Client: Which surface of the target does this nanobody cover? The target is a DUF6894 domain-containing protein from Alphaproteobacteria.

Target sequence: MPRYYFDIKDGQDFPDAEGSEWPDLNAARVEAVRYAAEVLKEMPERFWHCEAWLMSVFDQHRQPLFTLKFVAETAPLPKAA

Starting nanobody: EVQLVESGGGVVQPGGSLRLSCAASGFDYLSLRMYWYRQAAGIERELIASIRISGAANYADSVKGRFTISRDNSENTMYLQMNSLRAEDTGLYYCVKEVMSLDPDGPLTQYYHWGQGTLVTVSS

A model of the two together, with the target as the first chain:
Amino acid sequence: MPRYYFDIKDGQDFPDAEGSEWPDLNAARVEAVRYAAEVLKEMPERFWHCEAWLMSVFDQHRQPLFTLKFVAETAPLPKAA
Amino acid sequence: EVQLVESGGGVVQPGGSLRLSCAASGFDYLSLRMYWYRQAAGIERELIASIRISGAANYADSVKGRFTISRDNSENTMYLQMNSLRAEDTGLYYCVKEVMSLDPDGPLTQYYHWGQGTLVTVSS
């Protein structure tokens, strides 16, 4: 099975040195969502210390495939009537 | 203070099975990654399996297909199912947790916490 790498950037780089094996790209996409969800659930305060929380996914040759980007946008102030 | 406690070791015949467990006593952190290491007498510790918080696992070639690592995040426990055991699997099996600082204002700090080990003996 192909090996995929799931790197996290949350203001600091947290590269995936080991990777994990998945049957295809669709399985790697599902894993990216699952992994990101578990990390964000465990460290929700870290999310607010960076402008964007990123999970970048690479193939077995470390070529980029896709990135999940989690951001919060502050609502604009109401305009005067 | 957190102490990791392995259990499930014992004496089995070749071809037998064992299931190891790892739980924390005291205050318990959910780890992004956990590991099983083993050490046979006179040999350096060997990484045999790892599992990330998502459940994704890696295995050393020597155990792939025979051992299965799993974790239960709701119970913050890790398991190692060992099937088709061989004499060369004899050793002391260690649970290892990658512990991260949860301080939202501080630097992200990474520690590895080791258990005391549980003995597995495979002999006829």
């Amino acid at each position: 099975m192909p090996r995929y790498y799931f790197d996290i950037k949350d203001g600091q780089d947290f590269p995936d040195a080991e990777g994990s094996e998945w049957p295809d790209l669709n399985a790697a996409r599902v894993e990216a969502v699952r992994y990101a969800a578990e990390v964000l659930k465990e460290m929700p305060e870290r999310f607010w210390h960076c402008e964007a929380w990123l999970m970048s996914v690479f193939d077995q040759h470390r070529q980029p495939l896709f990135t999940l980007k989690f951001v919060a946008e502050t609502a604009p102030l109401p305009k005067a009537a | 203070e957190v102490q990791l406690v392995e259990s499930g070791g014992g004496v089995v015949q070749p071809g037998g099975s064992l299931r190891l467990s790892c739980a924390a006593s005291g205050f318990d952190y959910l780890s992004l990654r956990m590991y099983w290491y083993r050490q046979a007498a006179g040999i350096e510790r060997e990484l045999i399996a790892s599992i990330r918080i998502s459940g994704a696992a890696n295995y050393a070639d020597s155990v792939k297909g025979r051992f299965t690592i799993s974790r239960d995040n709701s119970e913050n426990t890790m398991y190692l199912q060992m099937n088709s055991l061989r004499a060369e699997d004899t050793g002391l099996y260690y649970c290892v947790k990658e512990v991260m600082s949860l301080d939202p204002d501080g630097p992200l700090t990474q520690y590895y916490h080791w258990g005391q080990g549980t003995l597995v003996t495979v002999s006829s």

Consultant: It covers a target helix bearing E31, Y35, E38 and V39, an acidic loop with D16 and E18, and a patch around F14, M43 and R46. Numbering is sequential along each chain, with no antibody scheme. All structures and binding outcomes here are computed predictions, not experimental measurements.

Client: The first candidate has A to R at position 56, A to I at 57, L to Y at 102 and Q to E at 110. How does it fare?

Consultant: Binder A56 rests on target W22, L102 meets target M43, Q110 grazes target F14, and A57 has no steady partner. The set is expected to reduce affinity sharply. No reliable binding arrangement emerges. Arginine may be too large beside W22, but no edit can be singled out. The starting design remains the baseline.

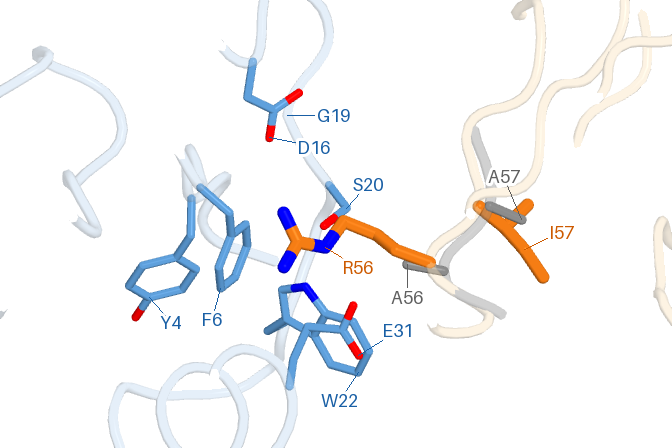
A to R at position 56 and A to I at 57, overlaid on the earlier pose near target W22, with old side chains gray, new ones orange and target residues blue. In every panel, a dashed line is a polar contact in that particular model; some don't hold up in repeat predictions, and the text doesn't count them.

Client: What about I to V at position 53, S to P at 101, L to Y at 102 and P to V at 107?

Consultant: Binder I53 lies against target Y35 and E38, and L102 against target M43; P107 brushes target Q12, while S101 is unengaged. This candidate is expected to enhance affinity and becomes the baseline. V53 keeps both partners, the P101 backbone hydrogen-bonds to target R46, Y102 leans on target H49, and V107 sits free. The new CDR3 contacts plausibly help, though the edits share the credit.

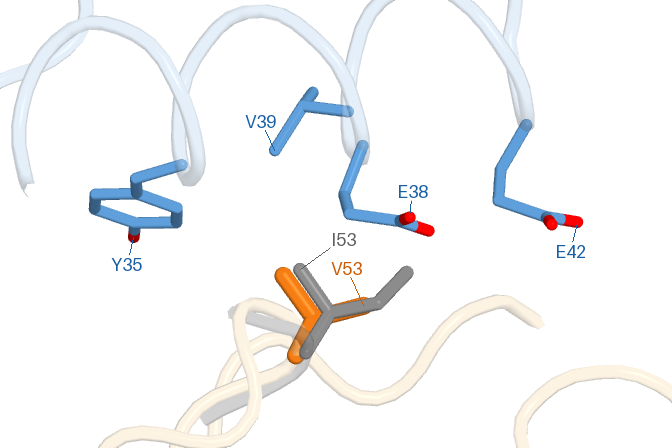
I to V at position 53, beside target Y35 and E38.

Client: And L to W at position 32 with V to Y at 53?

Consultant: Binder L32 lightly touches target I8, Y35 and V39, while V53 sits on target Y35 and E38. The pair is expected to reduce affinity greatly. The binder has no dependable placement, perhaps because two large rings crowd the helix.

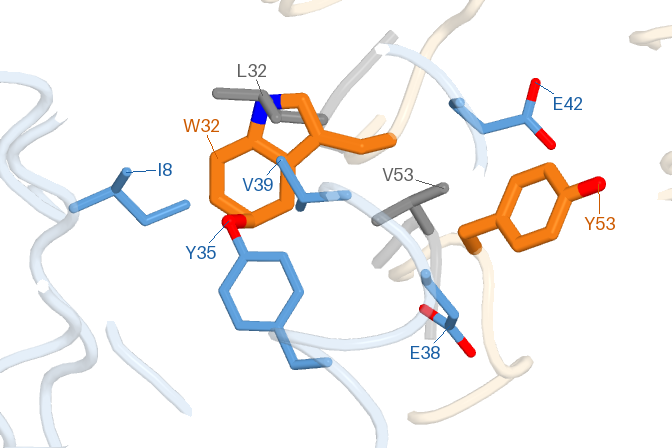
L to W at position 32 and V to Y at 53, near target I8, Y35 and E38.

Client: Suppose we take Y to L at position 102 and Q to P at 110?

Consultant: Binder Y102 contacts target H49; Q110 contacts target F14 and hydrogen-bonds to the target P15 backbone. These edits are expected to reduce affinity. Neither replacement holds a steady contact, so the likely cost is a looser CDR3.

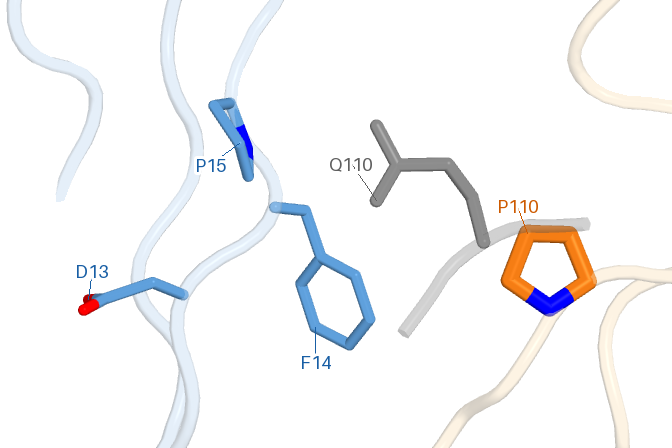
Q to P at position 110, beside target F14 and P15.

Client: How does N to Y at position 58 do alone?

Consultant: Binder N58 skims target R3 and E18 through E21. This edit is expected to reduce affinity substantially. Tyrosine only grazes R3, and CDR3 loses contacts with target Q12, D13 and F14. A bulky ring here may disturb how the whole binder sits.

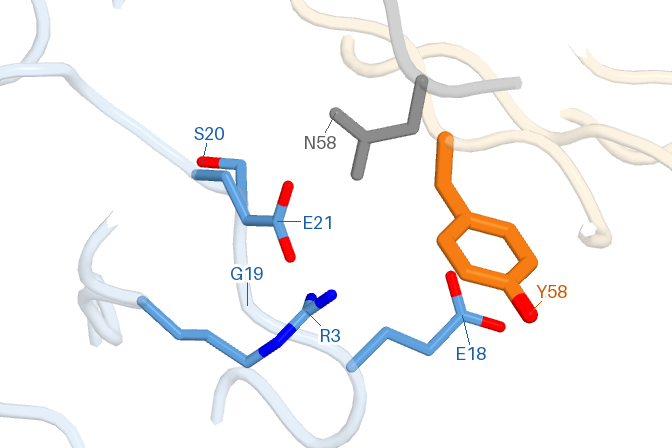
N to Y at position 58, near target R3 and E18 through E21.

Client: What happens with E to L at position 98?

Consultant: Binder E98 has no consistent target contact. Replacing it is expected to reduce affinity. Leucine has none either, but amid other shifts, binder L30 and M100 both lose target M43. The effect is probably indirect, through loop shape.

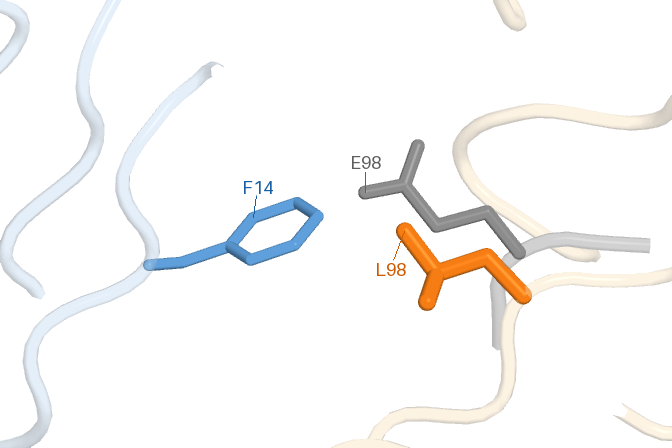
E to L at position 98, with target F14.

Client: And P to S at position 101 with Y to L at 102?

Consultant: The binder's P101 backbone bonds to target R46, and Y102 meets target H49. Restoring the starting residues is expected to reduce affinity. S101 loses the bond, L102 merely brushes R46, and binder M100 leaves target M43. This suggests that the proline and tyrosine pair contributes to the earlier gain.

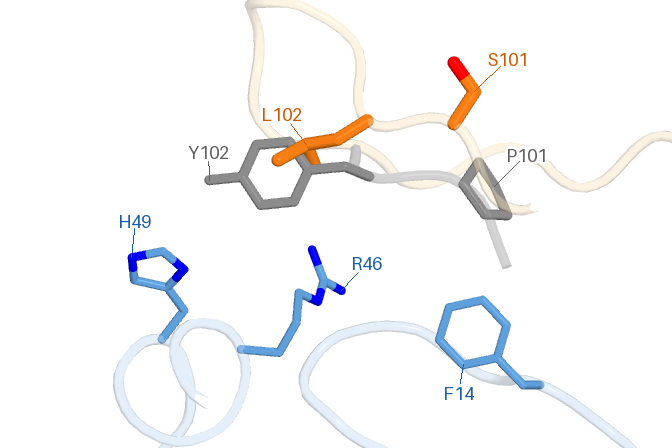
P to S at position 101 and Y to L at 102, near target R46 and H49.

Client: Consider Y to N at position 35, N to R at 58, M to I at 100 and L to S at 108.

Consultant: Binder Y35 and N58 lightly touch the target around E18. M100 nestles among target I8, F14, V39 and M43, and the L108 backbone bonds to target Q12. Together the edits are expected to reduce affinity severely, and no convincing complex forms. Branched isoleucine may lack methionine's reach, though any of the four could be responsible.

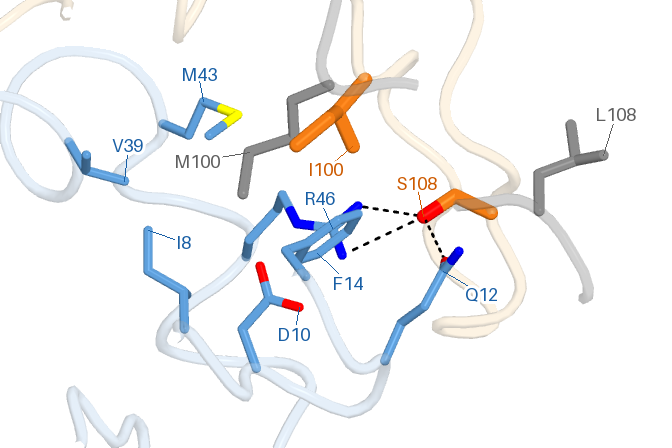
M to I at position 100 and L to S at 108, near target Q12, F14 and M43.

Client: What of L to F at position 32 and M to F at 100?

Consultant: Binder M100 occupies that hydrophobic patch, and L32 borders it at target I8 and V39. This combination is expected to reduce affinity by a wide margin. The binder's position becomes uncertain; rigid rings may fit poorly where flexible chains can adapt.

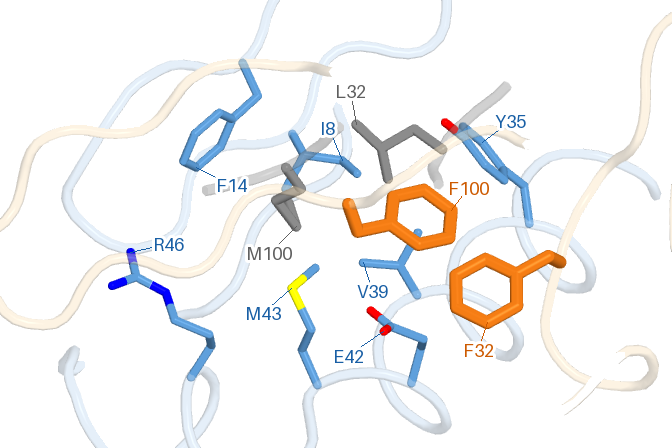
L to F at position 32 and M to F at 100, near target I8, F14 and V39.

Client: Next is R to P at position 33, R to L at 52, S to G at 54 and T to E at 109.

Consultant: Binder R33 forms salt bridges with target D16 and E18, and R52 with target D16 and E31. S54 hydrogen-bonds to E31, and T109 to the target D13 backbone. The candidate is expected to reduce affinity drastically. It finds no reliable pose, plausibly because it removes two positive charges and adds a negative one against an acidic surface.

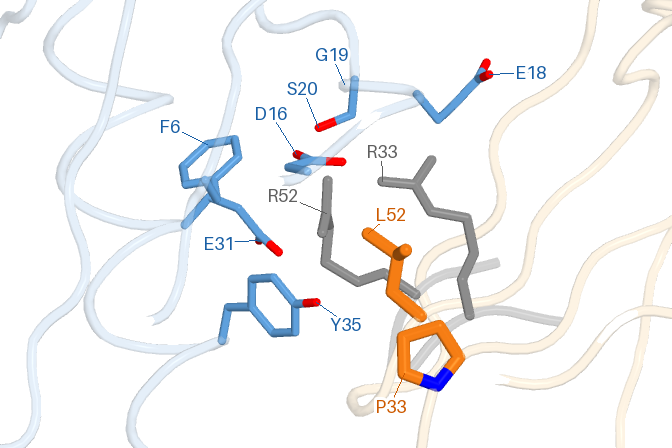
R to P at position 33 and R to L at 52, near target D16, E18 and E31.

Client: How about Y to P at position 111?

Consultant: Binder Y111 has no regular partner in this baseline. Proline is expected to reduce affinity. It makes no contact itself, but binder residues 108 to 110 lose contacts with target Q12, D13 and F14, perhaps because proline constrains the neighbouring backbone.

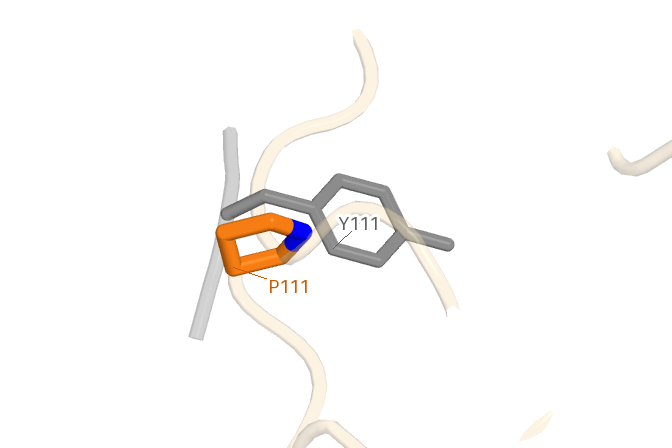
Y to P at position 111, with no target residue close enough to draw.

Client: And S to F at position 54 with D to E at 103?

Consultant: Binder S54 bonds to target E31 and tucks against target R34 and Y35; D103 skims target Q12 and R46. The pair is expected to reduce affinity steeply, leaving no trustworthy pose. Swapping a small hydroxyl for a ring beside the helix seems the likelier cause, but is not isolated.

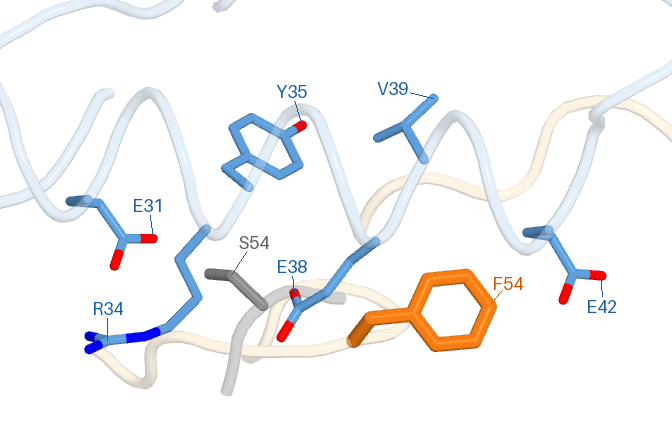
S to F at position 54, beside target E31, R34 and Y35.

Client: What does G to I at position 106 do?

Consultant: Binder G106 only grazes target Q12. The edit is expected to enhance affinity and joins the baseline. The backbones of I106 and binder P104 now hydrogen-bond to Q12, and Y102 reaches target M43, although salt bridges to target E18 and E31 drop out. Replacing flexible glycine may settle CDR3 into a useful shape.

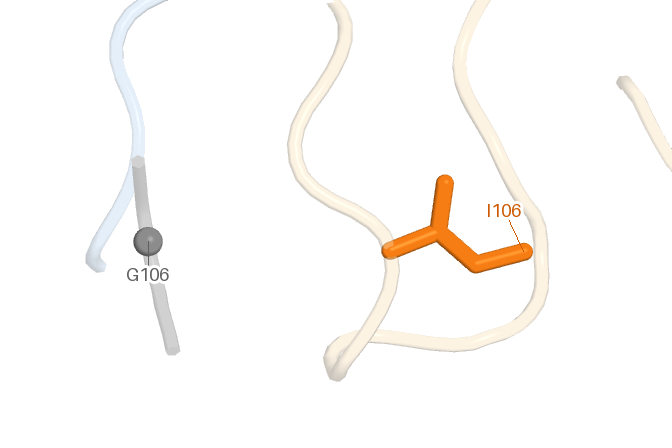
G to I at position 106, with the old binder overlaid on the new pose and no target residue close enough to draw.

Client: On this baseline, what about Y to P at position 111?

Consultant: Binder Y111 now lies on target F14 and bonds to the target D13 backbone. Affinity is expected to stay about the same, and the baseline keeps tyrosine. Proline loses both interactions, so the contacts do not explain the result. An edit's cost can depend on its background.

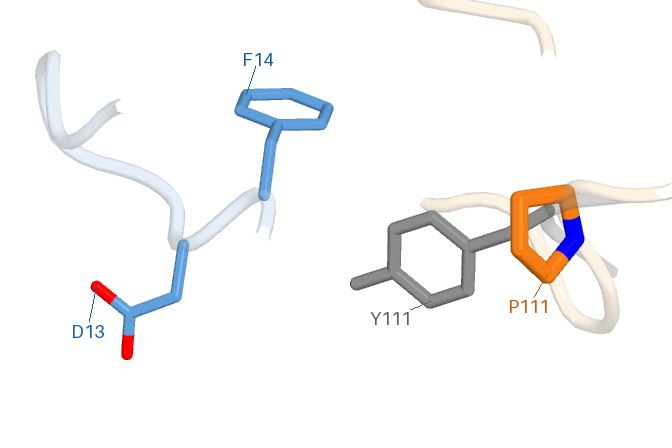
Y to P at position 111, beside target D13 and F14.

Client: Then R to Q at position 33 with I to E at 106?

Consultant: Binder R33 pairs with target D16 and bonds to the target G19 backbone; the I106 backbone bonds to target Q12. These edits are expected to reduce affinity. E106 keeps its bond, but Q33 only brushes D16 and G19. The lost salt bridge and added negative charge probably suit this acidic target poorly.

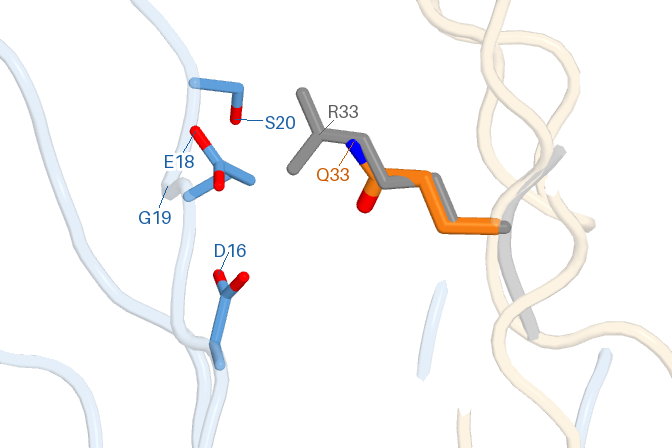
R to Q at position 33, near target D16, E18 and G19.

Client: What follows from L to T at position 30 and V to N at 53?

Consultant: Binder L30 covers target V39, E42 and M43, and V53 meets target Y35 and E38. The candidate is expected to reduce affinity heavily. T30 retains only E42, N53 makes glancing contacts, and the binder shifts, breaking its R52 bridge to target D16. Nonpolar side chains seem to hold it against this helix.

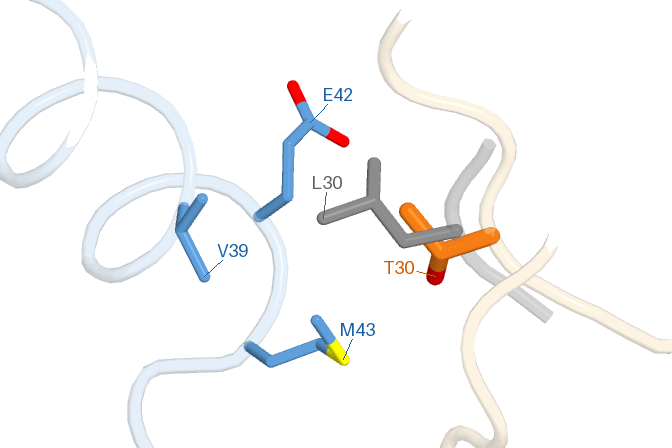
L to T at position 30, beside target V39, E42 and M43.

Client: And A to P at position 56?

Consultant: Binder A56 rests on target W22. Proline there is expected to reduce affinity. It still meets W22, and binder R52 regains a bridge to target E31, so the contacts offer no explanation. Backbone strain in CDR2 is one possibility.

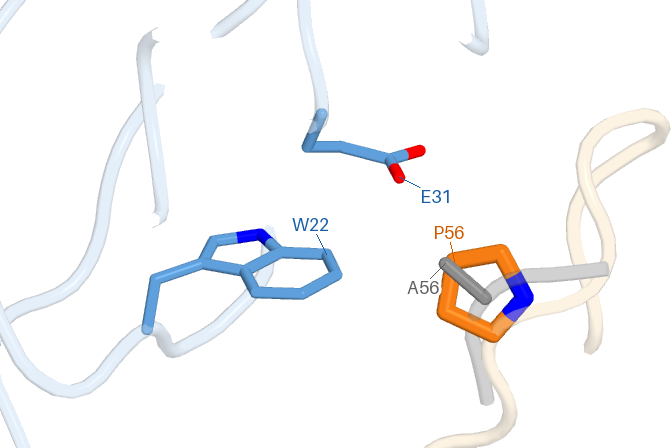
A to P at position 56, near target W22 and E31.

Client: How about Y to F at position 29 with V to I at 53?

Consultant: Binder Y29 has no steady partner, while V53 touches target Y35 and E38. The pair is expected to enhance affinity and enters the baseline. F29 stays unengaged, but I53 also reaches target V39, and binder N73 gains a hydrogen bond to target E38. Isoleucine's extra carbon may improve the fit, though F29 could help indirectly.

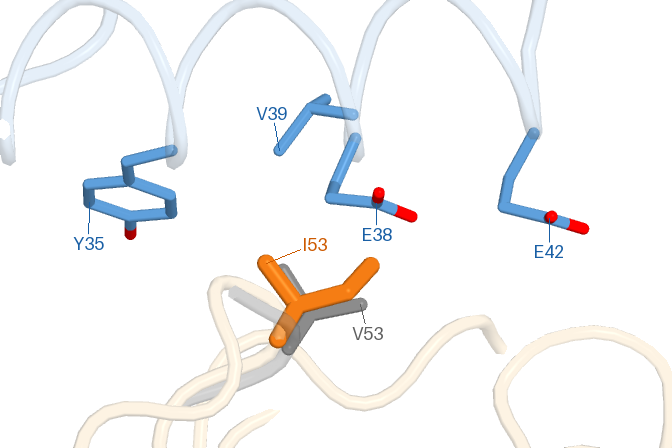
V to I at position 53, beside target Y35, E38 and V39.

Client: Which design is best overall?

Consultant: That latest baseline, with a confidently modelled interface and far better predicted affinity than the start. It carries F29, P101, Y102, I106 and V107, with position 53 back at isoleucine.

Final sequence: EVQLVESGGGVVQPGGSLRLSCAASGFDFLSLRMYWYRQAAGIERELIASIRISGAANYADSVKGRFTISRDNSENTMYLQMNSLRAEDTGLYYCVKEVMPYDPDIVLTQYYHWGQGTLVTVSS

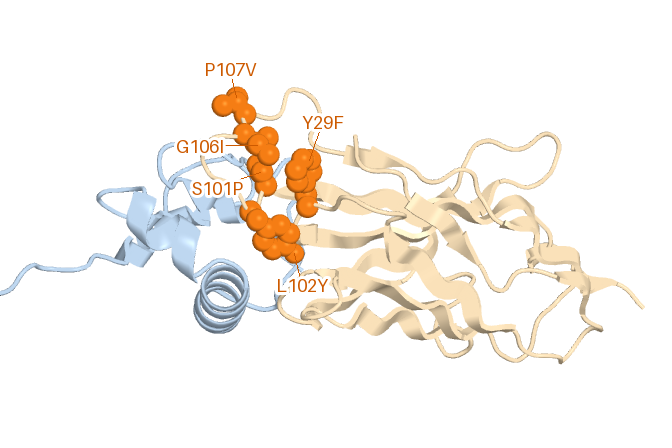
The final complex, with the target pale blue, the binder pale orange and side chains that differ from the start as orange spheres.

Client: So what does this target want from a binder?

Consultant: The predictions favor arginines at binder positions 33 and 52, facing target D16, E18 and E31. They favor aliphatic side chains at 30 and 53 along the helix, and flexible methionine at 100 against target I8, F14 and M43. Small residues suit 54 and 56: serine to bond with target E31, alanine beside target W22. In CDR3, they favor P101 with Y102, plus I106, in a loop whose backbone bonds to target R46 and Q12.

They disfavor tyrosine at binder position 58, leucine at 98 and proline at 56, each seen alone. Combined edits also argue, less specifically, against losing the arginines, making 30 and 53 polar, or putting aromatic rings at 32, 53, 54 or 100.